The target was an extradiol ring-cleavage dioxygenase class III enzyme subunit B domain-containing protein from Pseudomonadota.

Target sequence: MGQIVSAAATSHTFGVTDDVETQAQRIFDGISEIGRAIRASRPDVLVIASSDHLNDFSLDFQIPLAVGIADQWTPLGDLGVPRTHFTGHREFASGLLNYCADNGFDLAGVENVRLDHGMAMPNAIINLDCEMPIVPIFINTVMTPAPSCARSYELGRCLNRYVRDVRPDGERVAVLGTGGLSHWICLPDSGRVNVEWDEEVMNAFVSGDSEKIIGLTRDVILRDGGNGGLEIASWAFMAGASASNTGRIIYYEEMRPWWTGMGGILMSGQTDGPN

Starting minibinder: MSDLLVVLYEKIMLGDINDEQKEEALEMFEKFVKLSEKQQIEVAREVIEVYRETLDSEETLEKIVKKVKEAEAKQ

Predicted starting complex, target first:
């Protein structure tokens, strides 16, 4: 059977570093630490979840959940993200699409979009030399209705079962959820960050408090974490996929110049069960 | 409705624009949220297309200014 060998989450809102060079460096150091842990787990594929921000998709189709099934990805280049091509994994992604359809999730299959900063910036920091094929998971957080954290968590559980039950023996899978934490991108509260809530949320993830994770409803997030906080659904997906329910907080910065409580976590070591 | 604003706001306000342009953008955002849902979708579609093609916040701002003013004229 295949196995989940690492699981992590990180914010993906990157702005200019003028006047915040030290804070920005701590964020990049934290994401680089996550990257070292992921690469040390020697994954054959990296599954990355993010909102599409209506950068990847247009308003012509309001897609709640999608999987990228192409063998190659080109970054959009937004926010200064390097435009280095990524390798995809069609067989893994198409198999996931089909497995999910039989198991309660009708994902859209995506062949040809340019991946925005939500996927491409964390990948650029984590996936050195583009050695890991990536499979994008798109979780809508912009248009209503949007998948809940509960739904996203269950999609993560579905990925975990797909890997264990369908993928080849010895296949190693890493999962990264990107986005969040709190940020208000709306008038009049734009730029607001809720540090206390961000810490509570990260603590729920690293302690395996699935009831609290599932309880992060849209209304709760809009009240306490802002409209940008809805991206925590990507973290919920990661938590559902993880073989471990404990972890640690790698970094946190109240990054108001980037409008975001920037945080990152790494779940504890993933292990094969008894064979 | 406010979820469409987050998309436009991020594409314009996180970009390299000056203080006068930021003030103009904020004025347009206040007008945008007062448009009908249909008008908001129509405006957002065109503005997002400009951003995806150019990745340029100044051109994106020029587009929202034009489209919001056109939508207001029809109210």
């Amino acid at each position: 059977m295949g196995q989940i060998v690492s699981a992590a989450a990180t914010s993906h809102t990157f702005g200019v570093t003028d006047d915040v060079e030290t804070q920005a460096q701590r964020i990049f150091d934290g994401i680089s630490e996550i990257g070292r842990a992921i690469r040390a787990s020697r994954p054959d594929v990296l599954v990355i979840a993010s909102s599409d921000h209506l950068n990847d998709f247009s308003l012509d189709f309001q897609i709640p959940l999608a999987v990228g099934i192409a063998d190659q990805w080109t970054p959009l280049g937004d926010l200064g993200v390097p435009r280095t091509h990524f390798t995809g994994h069609r067989e893994f992604a198409s198999g996931l699409l089909n497995y999910c359809a039989d198991n309660g999730f009708d994902l859209a299959g995506v062949e040809n979009v340019r991946l925005d900063h939500g996927m491409a910036m964390p990948n650029a920091i984590i996936n050195l030399d583009c050695e890991m094929p990536i499979v994008p998971i798109f979780i809508n957080t912009v248009m209503t209705p949007a998948p809940s954290c509960a739904r996203s968590y269950e999609l993560g559980r579905c990925l975990n079962r797909y890997v264990r039950d369908v993928r080849p023996d010895g296949e190693r899978v890493a999962v990264l959820g990107t986005g969040g934490l709190s940020h208000w991108i709306c008038l009049p509260d734009s730029g607001r960050v809720n540090v206390e809530w961000d810490e509570e949320v990260m603590n729920a993830f690293v302690s395996g408090d699935s009831e609290k994770i599932i309880g992060l409803t849209r209304d709760v997030i809009l009240r306490d974490g802002g409209n940008g906080g809805l991206e925590i659904a990507s973290w919920a997906f990661m938590a559902g996929a993880s073989a471990s329910n404990t972890g640690r907080i790698i970094y946190y910065e109240e990054m108001r110049p980037w409008w975001t409580g920037m945080g990152g976590i790494l779940m504890s070591g993933q292990t094969d069960g008894p064979n | 409705m406010s979820d469409l604003l987050v998309v436009l706001y991020e594409k314009i306000m996180l970009g390299d624009i000056n203080d006068e342009q930021k003030e103009e953008a904020l004025e347009m955002f206040e007008k945008f949220v007062k448009l009908s849902e249909k008008q908001q979708i129509e405006v957002a579609r065109e503005v997002i297309e400009v951003y995806r093609e150019t990745l340029d916040s100044e051109e994106t701002l020029e587009k929202i200014v034009k489209k919001v003013k056109e939508a207001e004229a029809k109210q």

All structures and binding outcomes here were predicted from computer models of the two proteins together, with nothing measured.

## Round 1: Leu5 and Tyr9

With valine in place of Leu5 and glycine in place of Tyr9, both in the binder's first helix, predicted binding was stronger. Val5 settled against the target's Cys186, which leucine had only grazed. Glycine gave up tyrosine's hydrogen bond to target Ser190 and its packing against Ile185, Leu187, Ser190 and Trp259.

Elsewhere, binder Leu14 gained contact with target Thr13 and Trp258, and binder Asp16 with target Val16. Removing the bulky ring may have let the helix sit differently, though neither mutation was tested alone. This design became the incumbent.

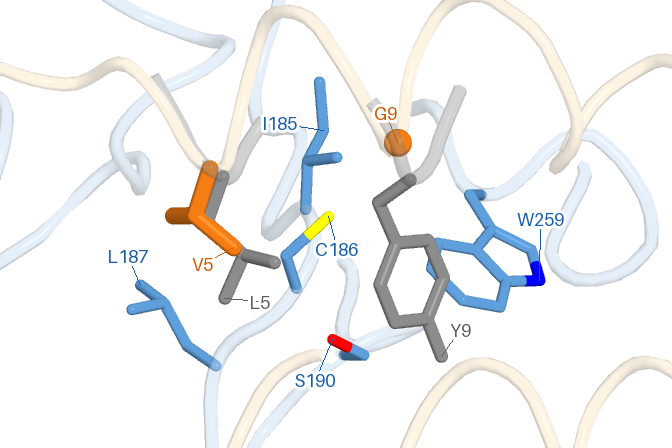
Valine in place of Leu5 and glycine in place of Tyr9 near target Ile185, Cys186, Leu187, Ser190 and Trp259, with old side chains gray, new ones orange and target residues blue. The close-ups each come from a single predicted structure, whose polar contacts are dashed; the description keeps to bonds found in a majority of the models.

## Round 2: Leu4 and Glu10

Glutamine in place of Leu4 and aspartate in place of Glu10 were together expected to reduce affinity, so the incumbent stayed. On the first helix, Leu4 had rested against target Met143, whereas glutamine only brushed Leu59 and Gln62. The shorter aspartate hydrogen-bonded to target His183 and no longer sat near the like-charged Glu231, but lost glutamate's packing against His53 and Ile185. The lost packing plausibly outweighed those polar gains.

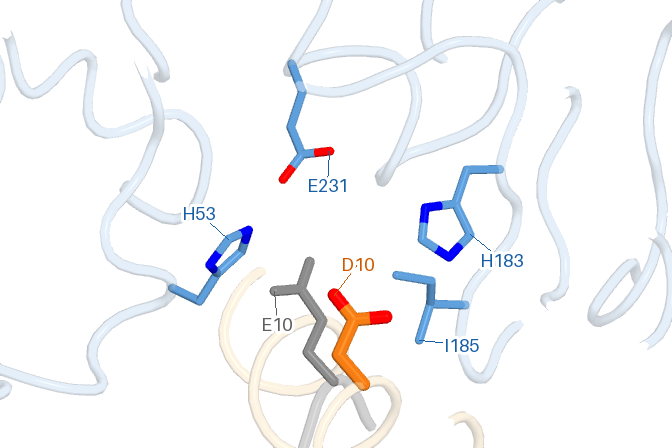
Aspartate in place of Glu10, with target His53, His183, Ile185 and Glu231.

## Round 3: Ala44 and Leu55

With leucine in place of Ala44 and tyrosine in place of Leu55, the modelled interaction got much weaker, and both were discarded. Position 44, in the third helix, skimmed target Leu59 either way. In the following loop, tyrosine kept leucine's contacts with target Leu76, Gly77 and Asp78, reached Arg83 and hydrogen-bonded to the Leu76 backbone. These contacts did not explain the drop.

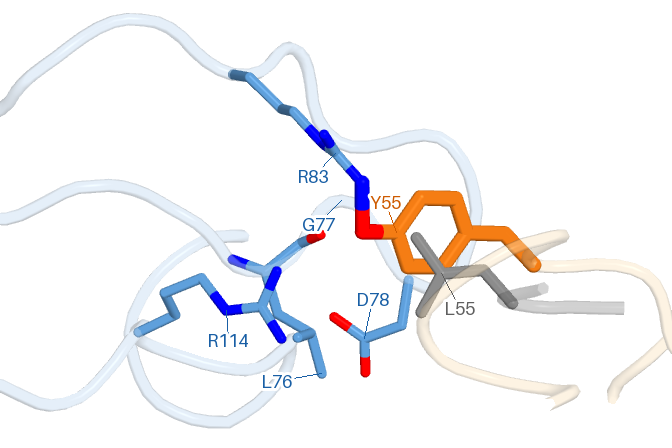
Tyrosine in place of Leu55, beside target Leu76, Gly77, Asp78 and Arg83.

## Round 4: Tyr51

Histidine in place of Tyr51 was predicted to be harmless but no help, and was not kept. On the third helix, tyrosine had leaned on target Asn55 and Asp78, which the smaller ring scarcely reached. That packing seemed dispensable, or was offset as binder Ile48 met target Leu54.

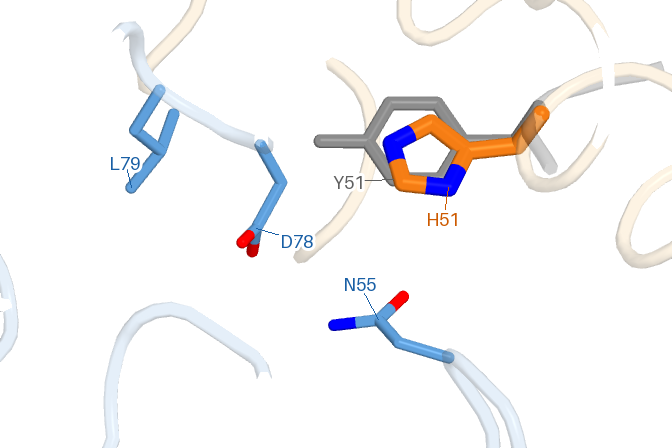
Histidine in place of Tyr51, near target Asn55, Asp78 and Leu79.

## Round 5: Asp16

Asparagine in place of Asp16 left predicted binding about the same, and the incumbent stood. The neutral amide lost this loop position's contact with target Val16, while binder Val33 and Ile48 picked up packing elsewhere. A negative charge here appeared unnecessary.

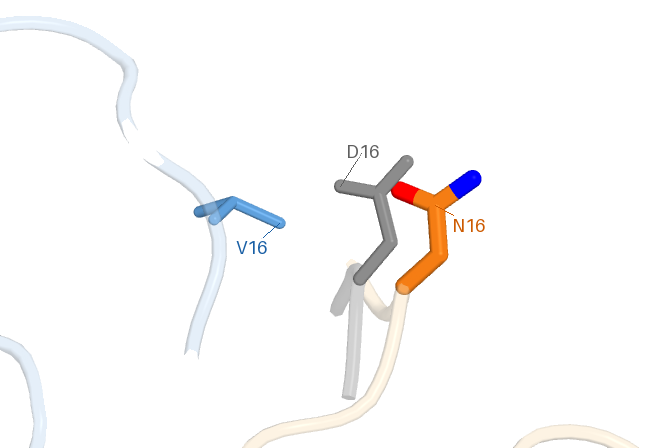
Asparagine in place of Asp16, with target Val16.

## Round 6: Phe29

With valine in place of Phe29, in the second helix, expected affinity hardly moved. Both side chains lay against target Cys186, suggesting that a smaller hydrophobic group could do the ring's job. The incumbent kept its phenylalanine.

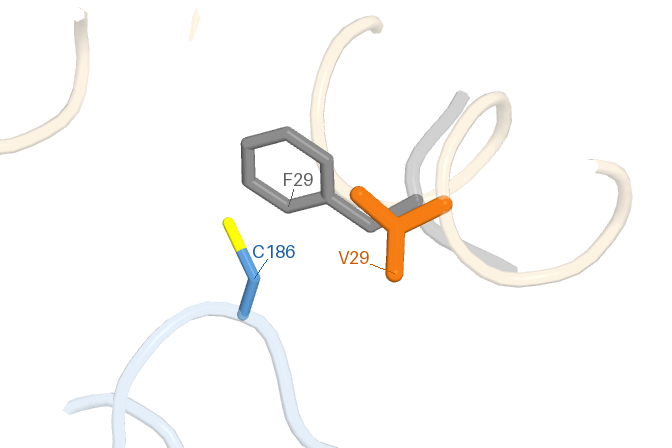
Valine in place of Phe29, next to target Cys186.

## Round 7: Lys11 and Leu55

Phenylalanine in place of Lys11, paired with methionine in place of Leu55, was predicted to be harmful, and neither was retained. From the first helix, lysine had donated hydrogen bonds to target Asn55 and the backbone of His53 and Leu54. Phenylalanine, whose ring has no donor, simply rested on Asn55. Methionine preserved leucine's contacts, making the lost hydrogen bonds the likelier cause, although the pairing left that unproven.

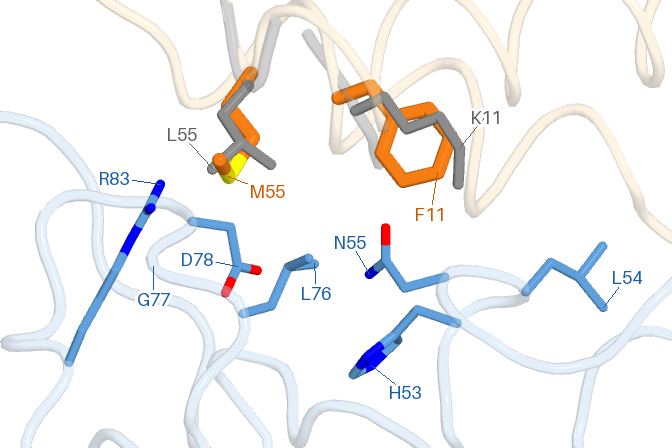
Phenylalanine in place of Lys11 and methionine in place of Leu55, with target His53 to Asn55 and Leu76 to Asp78.

## Round 8: Met13 and Leu55

Proline in place of Met13 and tyrosine in place of Leu55 made predicted binding far weaker. Methionine's packing against target Trp259 vanished, and binder Leu4, Glu10 and Leu14 also lost contacts. Proline lacks the backbone hydrogen that helices rely on, so it may have distorted the first helix. Tyrosine could have shared the blame: it hydrogen-bonded to target Arg114 but left Gly77 and Asp78. The incumbent remained.

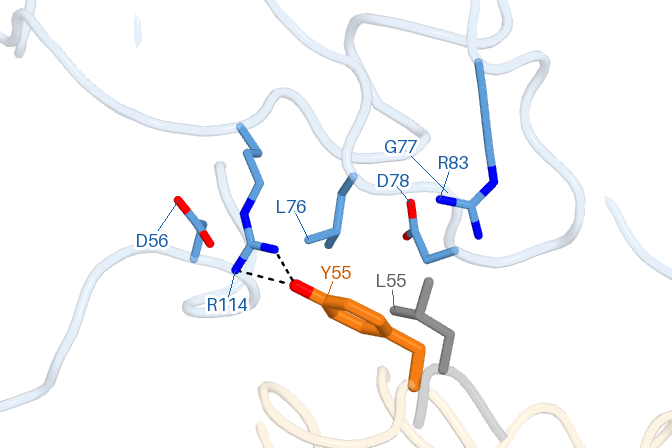
Tyrosine in place of Leu55, among target Leu76, Gly77, Asp78 and Arg114.

## Round 9: Leu4 and Arg52

Histidine in place of Leu4 and glutamine in place of Arg52 were expected to reduce affinity sharply, and were dropped. Histidine still packed against target Met143 and added Leu59. On the third helix, glutamine traded arginine's packing and salt bridge with target Asp56 for a hydrogen bond to the Asn55 backbone. Binder Val6, Val7 and Glu10 lost packing too, so the cost may have come from the missing charge pair, a shifted first helix, or both.

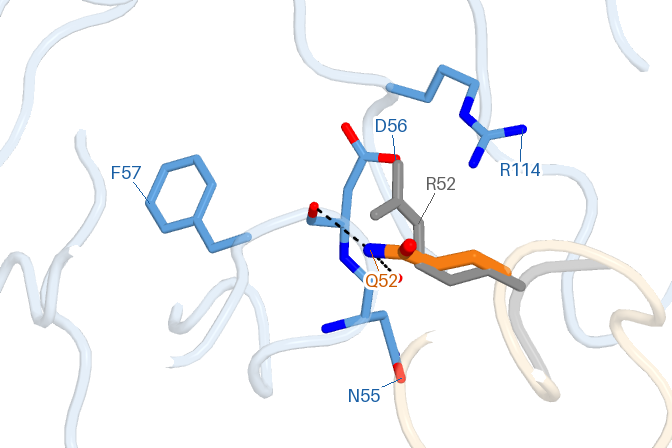
Glutamine in place of Arg52, with target Asn55, Asp56, Phe57 and Arg114.

## Round 10: Ser2

Valine in place of Ser2 was expected to enhance affinity, and it joined the incumbent. In the binder's opening loop, the small, polar serine had only grazed target Met143 and Thr144. Valine nestled against target Leu54, Gln62 and Val142, a largely hydrophobic patch suited to its branched hydrocarbon. Binder Met1 and Asp3 also formed backbone-to-backbone hydrogen bonds with target Thr144 and Val142, respectively. Valine probably anchored the loop where those bonds could form.

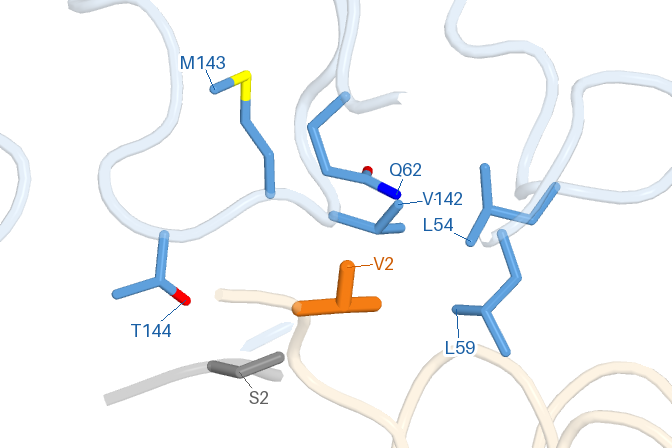
Valine in place of Ser2, beside target Leu54, Gln62, Val142, Met143 and Thr144.

## Round 11: Ile64 and Gln75

With phenylalanine in place of Ile64 and asparagine in place of Gln75, the modelled interaction was essentially unchanged. These positions, in the fourth helix and at the chain's end, had no lasting contact with the target before or after. Neither mutation was carried forward.

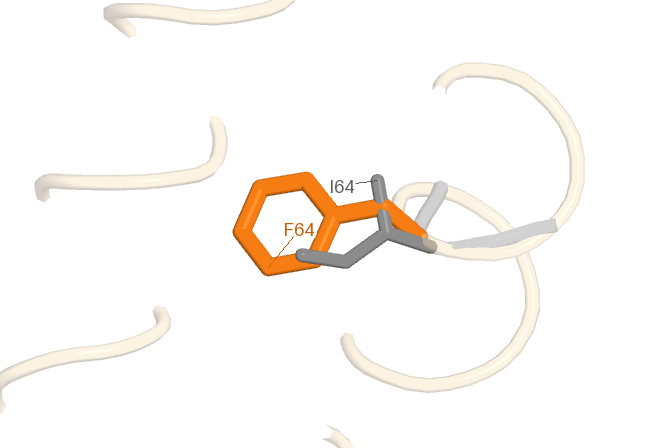
Phenylalanine in place of Ile64, with no target residue close enough to draw.

## Round 12: Val2

Phenylalanine in place of Val2 was predicted to be neutral, so valine stayed. The ring kept valine's partners and extended to target Leu59 and Met143. The patch apparently accepted either hydrophobic side chain, with valine already large enough to supply the benefit.

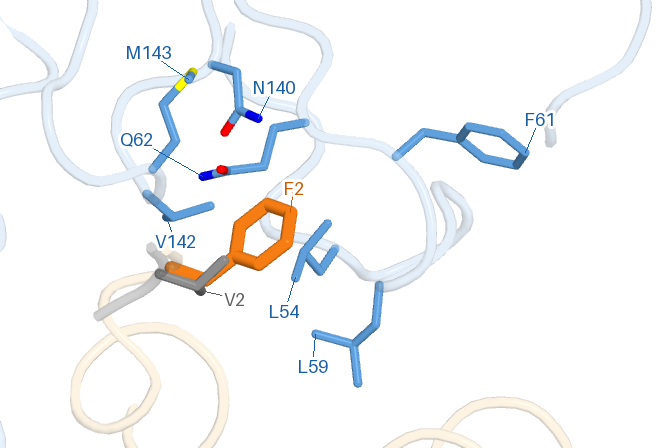
Phenylalanine in place of Val2, among target Leu54, Leu59, Gln62, Val142 and Met143.

## Round 13: Glu23

Lysine in place of Glu23 made little difference to predicted binding and was not adopted. Neither residue engaged the target steadily from this spot on the second helix, which likely explained why reversing the charge was tolerated.

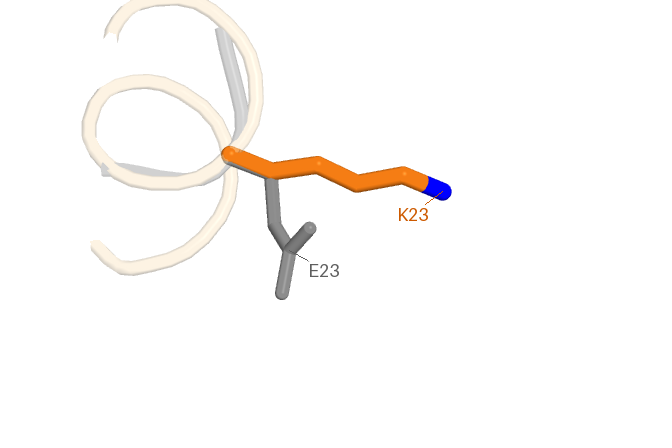
Lysine in place of Glu23, with no target residue near enough to show.

## Round 14: Asp3

Asparagine in place of Asp3 left expected affinity level with the incumbent's, and aspartate remained. This loop position hydrogen-bonded to target Val142 through its backbone, which either residue could offer.

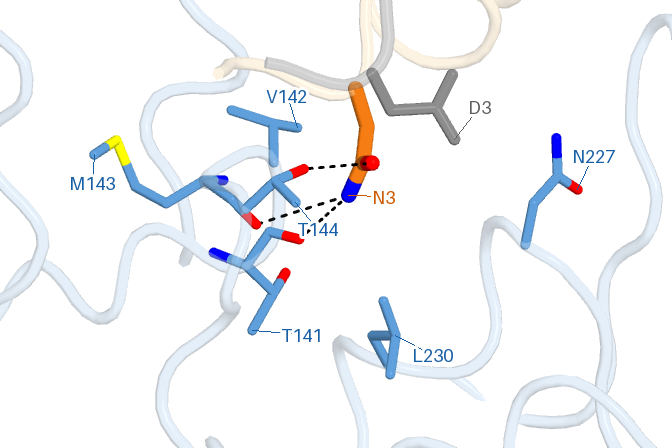
Asparagine in place of Asp3, near target Val142, Met143, Thr144 and Asn227.

## What the predictions favored

The best design emerged in round 10, carrying valine in place of Ser2, valine in place of Leu5 and glycine in place of Tyr9. Its predicted binding was far stronger than the starting design's, and its interface was modelled with confidence.

Final sequence: MVDLVVVLGEKIMLGDINDEQKEEALEMFEKFVKLSEKQQIEVAREVIEVYRETLDSEETLEKIVKKVKEAEAKQ

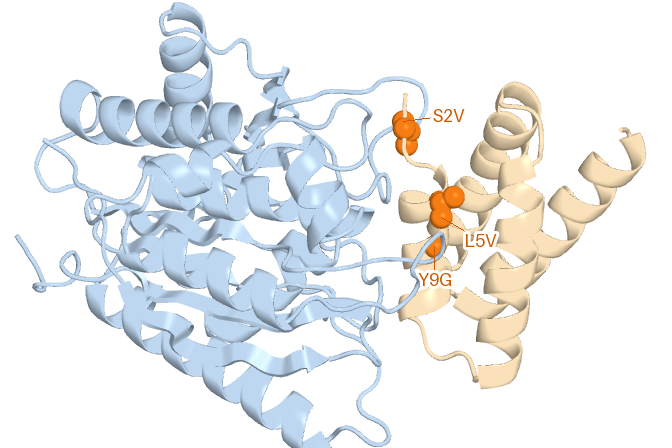
The final complex, with the target pale blue, the binder pale orange and the side chains that differ from the start as orange spheres.

The predictions favored a hydrophobic side chain at binder position 2, against target Leu54 and Val142, with the neighboring backbone bonded to target Val142 and Thr144. They also preferred the smaller pair of Val5 and Gly9, near the target loop around Cys186.

Evidence from paired mutations suggested keeping a hydrogen-bond donor at binder position 11 for target His53 and Asn55, methionine at 13 for target Trp259, arginine at 52 beside target Asp56, and leucine at 55 for target Leu76 to Asp78. Binder positions 3, 16, 23, 29, 51, 64 and 75 tolerated the replacements tried.

The changes to avoid, each seen only alongside another mutation, were polar residues at binder position 4, a shorter acid at 10, phenylalanine at 11, proline at 13, glutamine at 52, and methionine or especially tyrosine at 55.